User: How does this minibinder sit on its target, a bacterial Knr4/Smi1-like domain-containing protein?

Target: MQSIEIIAKLLNGIWVSPIFEKIIFMKIDVNEYPELKSKIPDNMILIQEIFPKDELEHIFSNFKPYLEGRNICPFLGTLGEAVICIGFDQKNKGKIFYFDLDFGCFQLGNDNLTEFLSKLIE

Starting binder: SIKFKEALKDQKSFQKRLADLKKKVDKAVNEGVSLEEAKEILKEIMEGLKGIRRKHQKLLKGPEGNKLRPIVFSLAKIAQVLILKILPVIKAQQ

Predicted structure:
Amino acid sequence: MQSIEIIAKLLNGIWVSPIFEKIIFMKIDVNEYPELKSKIPDNMILIQEIFPKDELEHIFSNFKPYLEGRNICPFLGTLGEAVICIGFDQKNKGKIFYFDLDFGCFQLGNDNLTEFLSKLIE
Amino acid sequence: SIKFKEALKDQKSFQKRLADLKKKVDKAVNEGVSLEEAKEILKEIMEGLKGIRRKHQKLLKGPEGNKLRPIVFSLAKIAQVLILKILPVIKAQQ
């Protein structure tokens, strides 16, 4: 429960902002993140979904066995099974990650949520 | 295994639905449709994606998911093409 409270605080800006509806179907430019460029087959990742605040705990519990030890929580759905996650541990708090069961887990530079959102393209 | 068959049924249903949705999207792009109709097309695509992914999220992560995830990926790529075609139609009318 303490982890969910931290995660909810980190993500509150995305759920209460008028920007919330604007980022759905925006794209992550893979070229902005060297950590992804050679690791995944796509040049762009289409944001399909922002996970609702009231579903966060359920979604986190479903992913937790596959995220053990990483201390990250999914908050964006993309096409396919890839998700975008936010760190909630002291060492990675507020950092943004790509996670896919098949392609792996990669930190997106040193971006916080605001920097990550500012790099999305239409 | 009952959950596996349900997931496979949802994938087959969405595959058939995508063929119909492709025709609707092509018509919308080439001939135009109302804003309300274009939004309904997008809604149907998104609901179908939820039906093959979020509805079965736990199964897709488990051992039976190895056979389902490639199909999910293939169908999601087709859906992405359709989404990218219908979004300009919607934005042009807003």

Model: It docks through its second and third helices. Binder Leu42, Met46, Ile83 and Leu87 gather around target Phe25, while binder Arg53 reaches the target backbone at Thr78 and Gly80. Several other basic side chains pair with target carboxylates. All structures and binding effects here are computed predictions, not measurements.

User: With the start as our template, what do L60R, A76K and Q80K do together?

Model: Binder Leu60 rests on target Glu81, Ala76 on target Leu79, and Gln80 on target Leu46 and Leu79. The variant scores far below the template and has no reliable pose. Two lysines may suit that leucine patch poorly, though no mutation is tested alone.

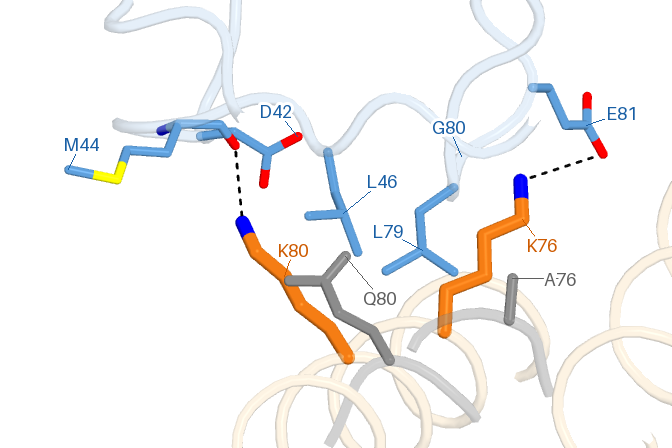
Q80K and A76K near target Leu46, Leu79 and Glu81, with old side chains gray, new ones orange and target residues blue. Throughout, dashed lines are the polar contacts of just the one model drawn; the text goes by what most predictions agree on, which may be fewer bonds.

User: What about M46T with R69H?

Model: Binder Met46 touches target Phe25 and Gln48; binder Arg69 lies against target Glu81 and Leu101 and salt-bridges Asp102. The modelled interface deteriorates sharply, leaving the placement uncertain. Histidine, shorter and mostly neutral, probably cannot keep that bridge.

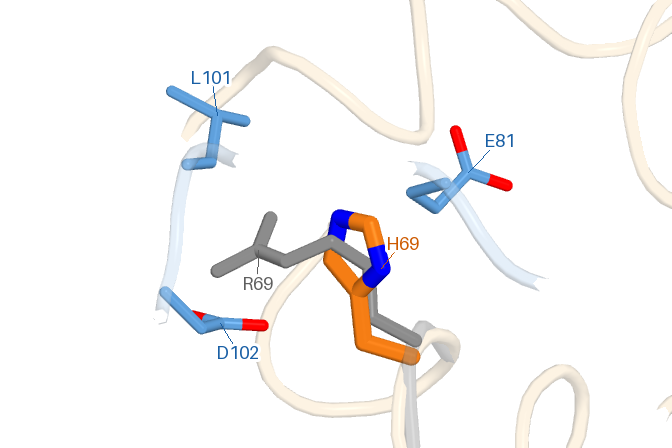
R69H laid onto the template's pose, beside target Glu81, Leu101 and Asp102.

User: And L49F with L60Q?

Model: On helix 2, Leu49 grazes target Gln48 and Leu60 meets target Glu81. The prediction is about level, so the template stays. The new phenylalanine covers target Leu79 and Gly80, and the glutamine hydrogen-bonds to Glu81, but added contacts need not mean a better design.

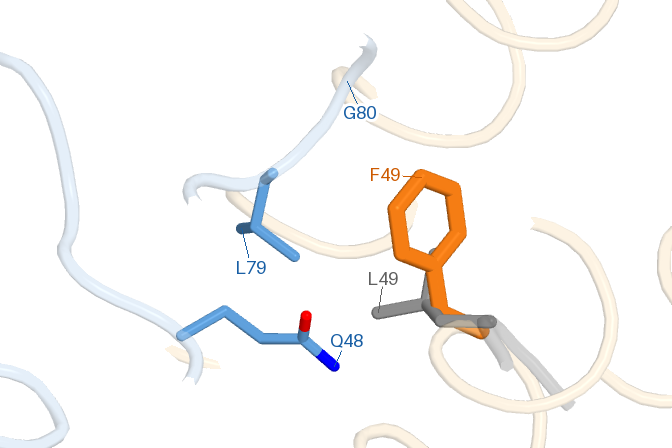
L49F with target Gln48, Leu79 and Gly80.

User: How do R53S and R69N fare?

Model: Binder Arg53 hydrogen-bonds to target Gln48 and the backbone of Thr78 and Gly80, while binder Arg69 pairs with target Asp102. This variant comes out far behind, without a dependable pose. Short, neutral replacements likely reach neither site.

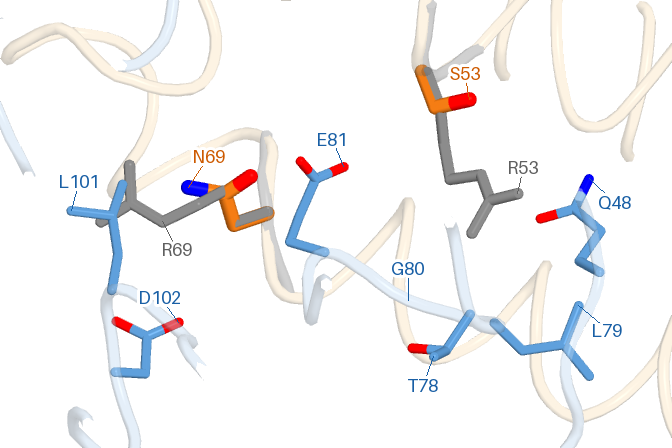
R53S and R69N overlaid on the template's pose, with target Gln48, Thr78, Gly80 and Asp102.

User: Suppose we combine M46V, Q57K and K61W.

Model: Along helix 2, Met46 meets target Phe25 and Gln48, Gln57 hydrogen-bonds to target Asn62, and Lys61 contacts target Phe63, Tyr66 and Glu81. The combination scores far lower. No trustworthy pose emerges, so lost polar contacts and tryptophan's bulk are only possible causes.

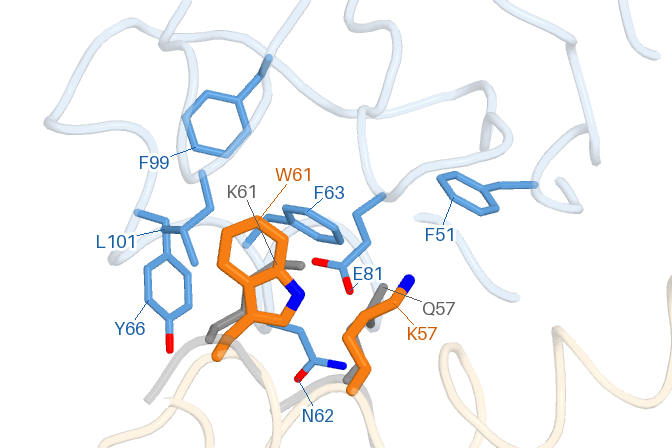
K61W and Q57K near target Asn62, Phe63 and Tyr66.

User: What happens with K77R and L87M?

Model: On helix 3, Lys77 forms a salt bridge with target Asp42, and Leu87 leans on target Phe25. The variant falls far behind in the prediction and cannot be placed with confidence. Both mutations preserve the general chemistry, and the contacts do not explain so large a drop.

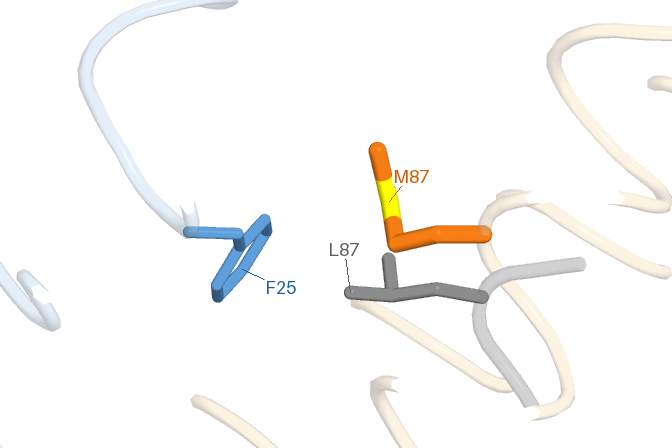
L87M beside target Phe25.

User: And R69I alone?

Model: It replaces the binder arginine that spans target Glu81, Leu101 and Asp102. The modelled interface deteriorates badly, with no convincing pose. This isolates position 69: a branched hydrocarbon presumably cannot substitute for a long, positive side chain between two acids.

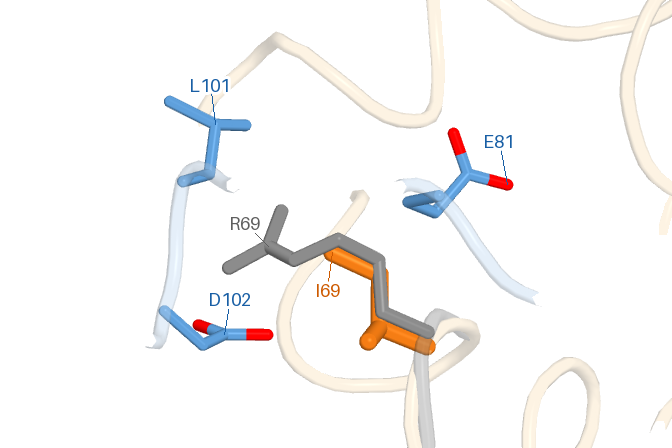
R69I laid onto the template's pose, with target Glu81, Leu101 and Asp102.

User: And R53K alone?

Model: It replaces the binder arginine bonded to target Gln48, Thr78 and Gly80. The modelled interface improves greatly, and this variant becomes the template. Lys53 keeps those hydrogen bonds and adds one to the backbone of target Leu79. Its compact ammonium group may fit among the backbone carbonyls better than arginine's broad, flat tip.

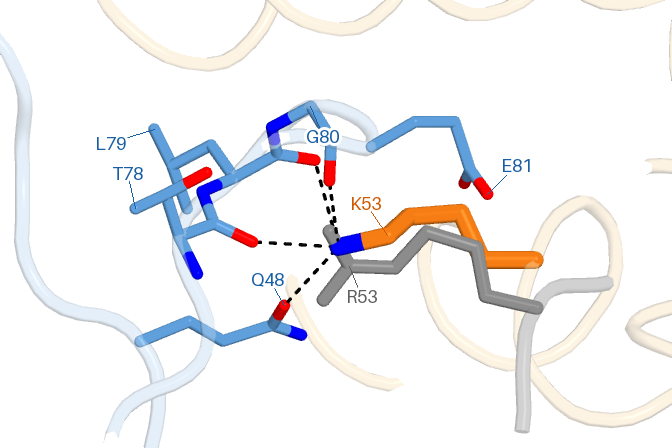
R53K with target Gln48, Thr78, Leu79 and Gly80.

User: On that template, what do K61S and Q80L give?

Model: Binder Lys61 now lies along target Phe63, Tyr66 and Leu101, and binder Gln80 against target Leu46 and Leu79. The pair scores far below the template, with its docking unresolved. Serine may be too small to cover the aromatic patch, although Q80L could also contribute.

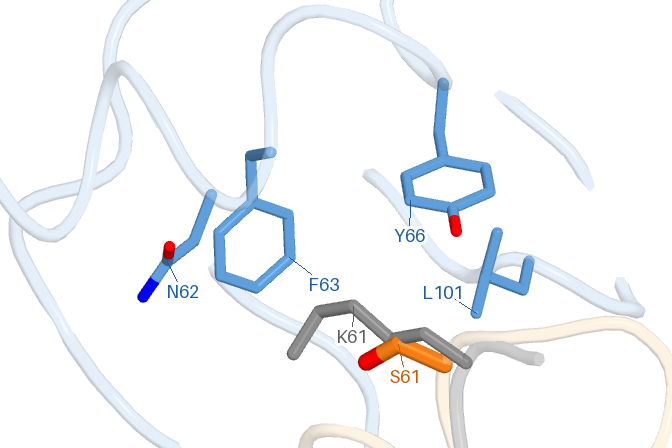
K61S overlaid on the template's pose, near target Phe63, Tyr66 and Leu101.

User: How about M46Q, K53M and K77N?

Model: Binder Met46 touches target Phe25 and Gln48, Lys53 bonds to the target backbone, and Lys77 pairs with target Asp42. The variant comes out far behind and lacks a credible pose. Methionine cannot make lysine's hydrogen bonds and asparagine cannot form a salt bridge; either loss might matter.

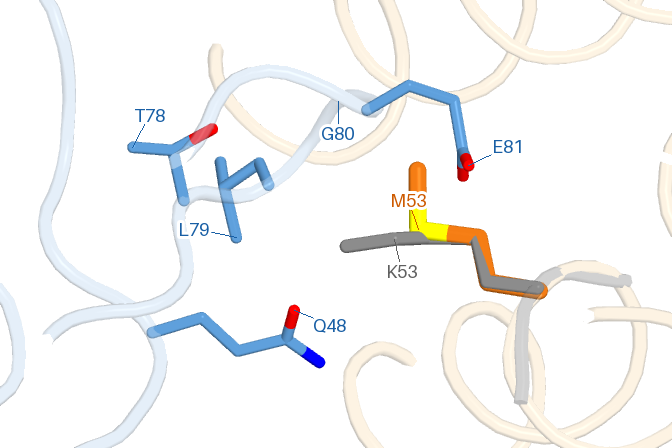
K53M laid onto the template's pose, with target Gln48 and Thr78 through Glu81.

User: What does E36K do?

Model: Binder Glu36, on helix 2, has no lasting contact with the target. The result is essentially a tie, and the mutation is not kept. Lys36 makes no stable contact either, which probably explains why reversing the charge matters so little.

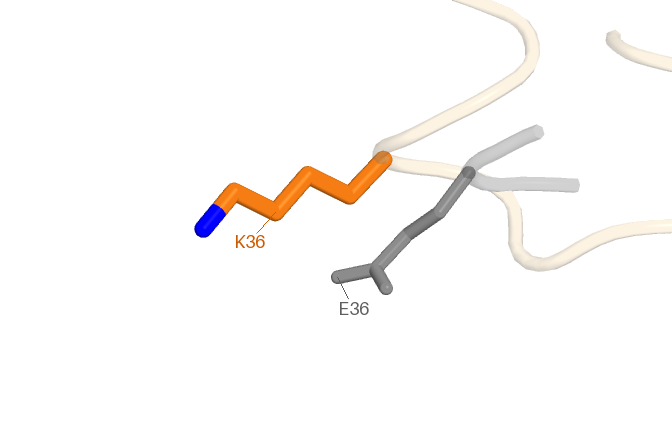
E36K, with no target residue close enough to draw.

User: And G62Y?

Model: Binder Gly62 sits in a loop and just brushes target Tyr66. This variant scores far lower. The new tyrosine finds no steady partner, the pose shifts, and binder Lys53 loses its packing against target Leu79 and Glu81. The loop may need glycine's backbone freedom.

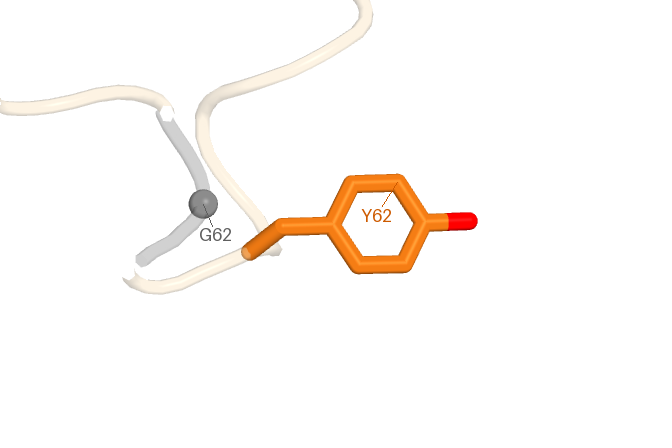
G62Y, with the old binder laid onto the new pose and no target residue near enough to draw.

User: What of L42W, K61D and A76M?

Model: Binder Leu42 touches target Phe25, Lys61 the target's Phe63 and Tyr66, and Ala76 target Leu79. The modelled interface deteriorates severely, and no pose is reliable. Aspartate near target Glu81 could be repelled, and the two larger side chains could crowd their sites.

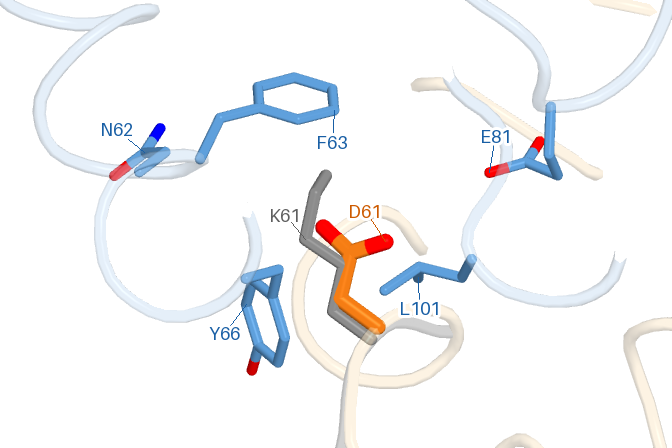
K61D overlaid on the template's pose, near target Phe63, Tyr66 and Glu81.

User: How do R54K, R69K and V72H compare?

Model: Binder Arg54 bridges to target Glu49 and Glu55, Arg69 to target Asp102, and Val72 rests on target Glu81. The variant lands far behind, its placement uncertain. The positive charges remain, so arginine's reach may matter at these sites, or histidine may fit poorly.

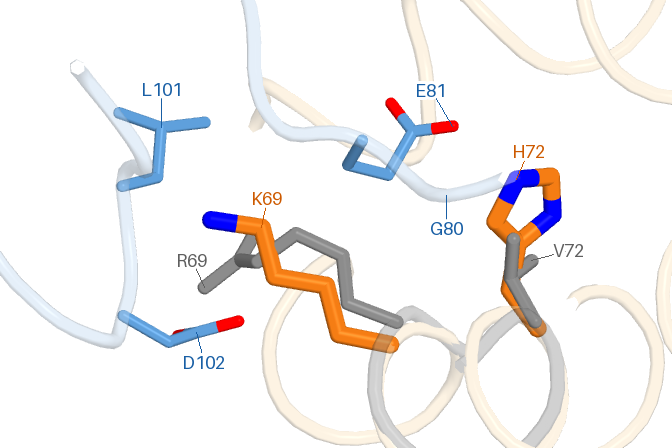
R69K and V72H laid onto the template's pose, with target Glu81, Leu101 and Asp102.

User: What about G62K with L84W?

Model: Binder Gly62 skims target Tyr66, and binder Leu84 contacts target Lys27 and Leu46. The pair scores far below the template. The binder shifts, its Lys62 has no steady partner, and its Trp84 only grazes target Lys27. The drop echoes G62Y and fits a need for glycine, though lost leucine packing may add to it.

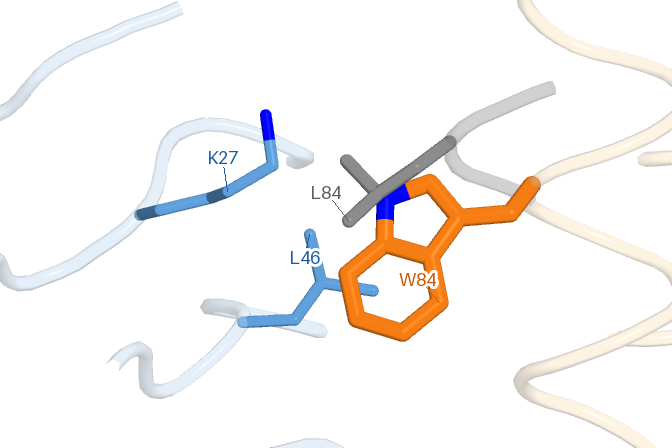
L84W beside target Lys27 and Leu46.

User: And F4Y, M46N and Q80E?

Model: Binder Phe4, on helix 1, has no regular target contact; Met46 touches target Phe25 and Gln48, and Gln80 target Leu46 and Leu79. The variant comes out ahead in the prediction, and all three mutations join the template. Binder Asn46 keeps the packing and adds side-chain and backbone hydrogen bonds to target Gln48. Binder Glu80 packs as glutamine does, and Tyr4 stays unengaged. The new bonds are a plausible cause, but no variant isolates them.

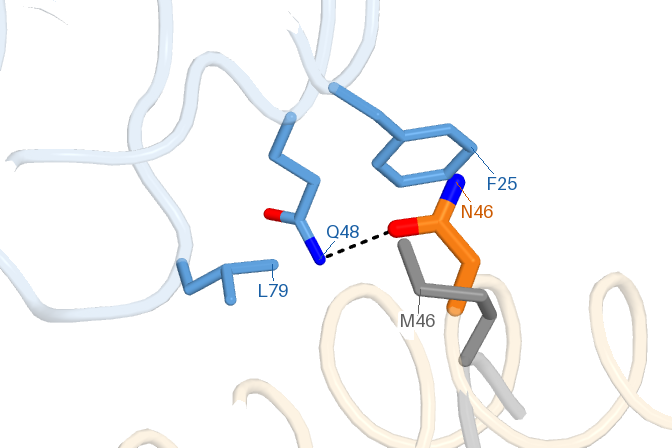
M46N with target Phe25, Gln48 and Leu79.

User: What do K61L and F73R do?

Model: Binder Lys61 lies against target Phe63, Tyr66 and Leu101, and binder Phe73 against target Pro41 and Phe103. The modelled interface improves, so both are carried forward. Leu61 nestles against target Asn62, Phe63 and Tyr66, keeping its backbone hydrogen bond to Tyr66, while Arg73 forms a salt bridge with target Asp102. Leucine likely suits the aromatic patch and arginine the acidic loop, though their shares cannot be separated.

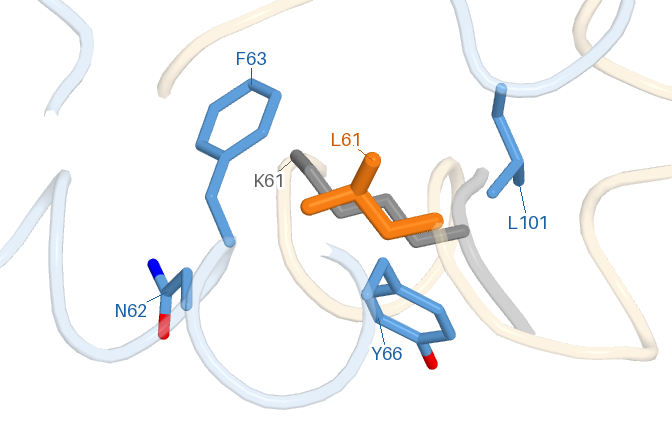
K61L with target Asn62, Phe63, Tyr66 and Leu101.

User: Which design is best overall?

Model: The one carrying F4Y, M46N, R53K, K61L, F73R and Q80E. It scores far above the start, with a confidently predicted interface.

Final binder: SIKYKEALKDQKSFQKRLADLKKKVDKAVNEGVSLEEAKEILKEINEGLKGIKRKHQKLLLGPEGNKLRPIVRSLAKIAEVLILKILPVIKAQQ

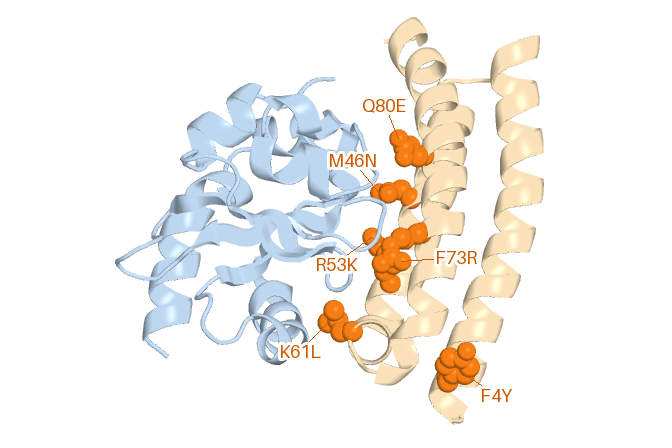
The whole final complex, with the target pale blue, the binder pale orange and side chains that differ from the start as orange spheres.

User: So what does this target want from a binder?

Model: The predictions most clearly favor lysine at binder position 53, bonding to the target backbone from Thr78 to Gly80, arginine at 69, facing target Asp102, and glycine in the binder's loop at 62. Single mutations support each choice.

Combined mutations suggest asparagine at binder position 46 for target Gln48, leucine at 61 for target Phe63 and Tyr66, and arginine at 73 for target Asp102. The best model also keeps binder Leu42, Ile83 and Leu87 around target Phe25, a small Ala76 against target Leu79, and Arg54 paired with target Glu49 and Glu55.

The predictions disfavor uncharged replacements at binder positions 53 and 69 and, less certainly, small polar residues at 61 or extra bulk at 42, 76 and 84. Positive charge appears to help only where its reach and shape fit the site.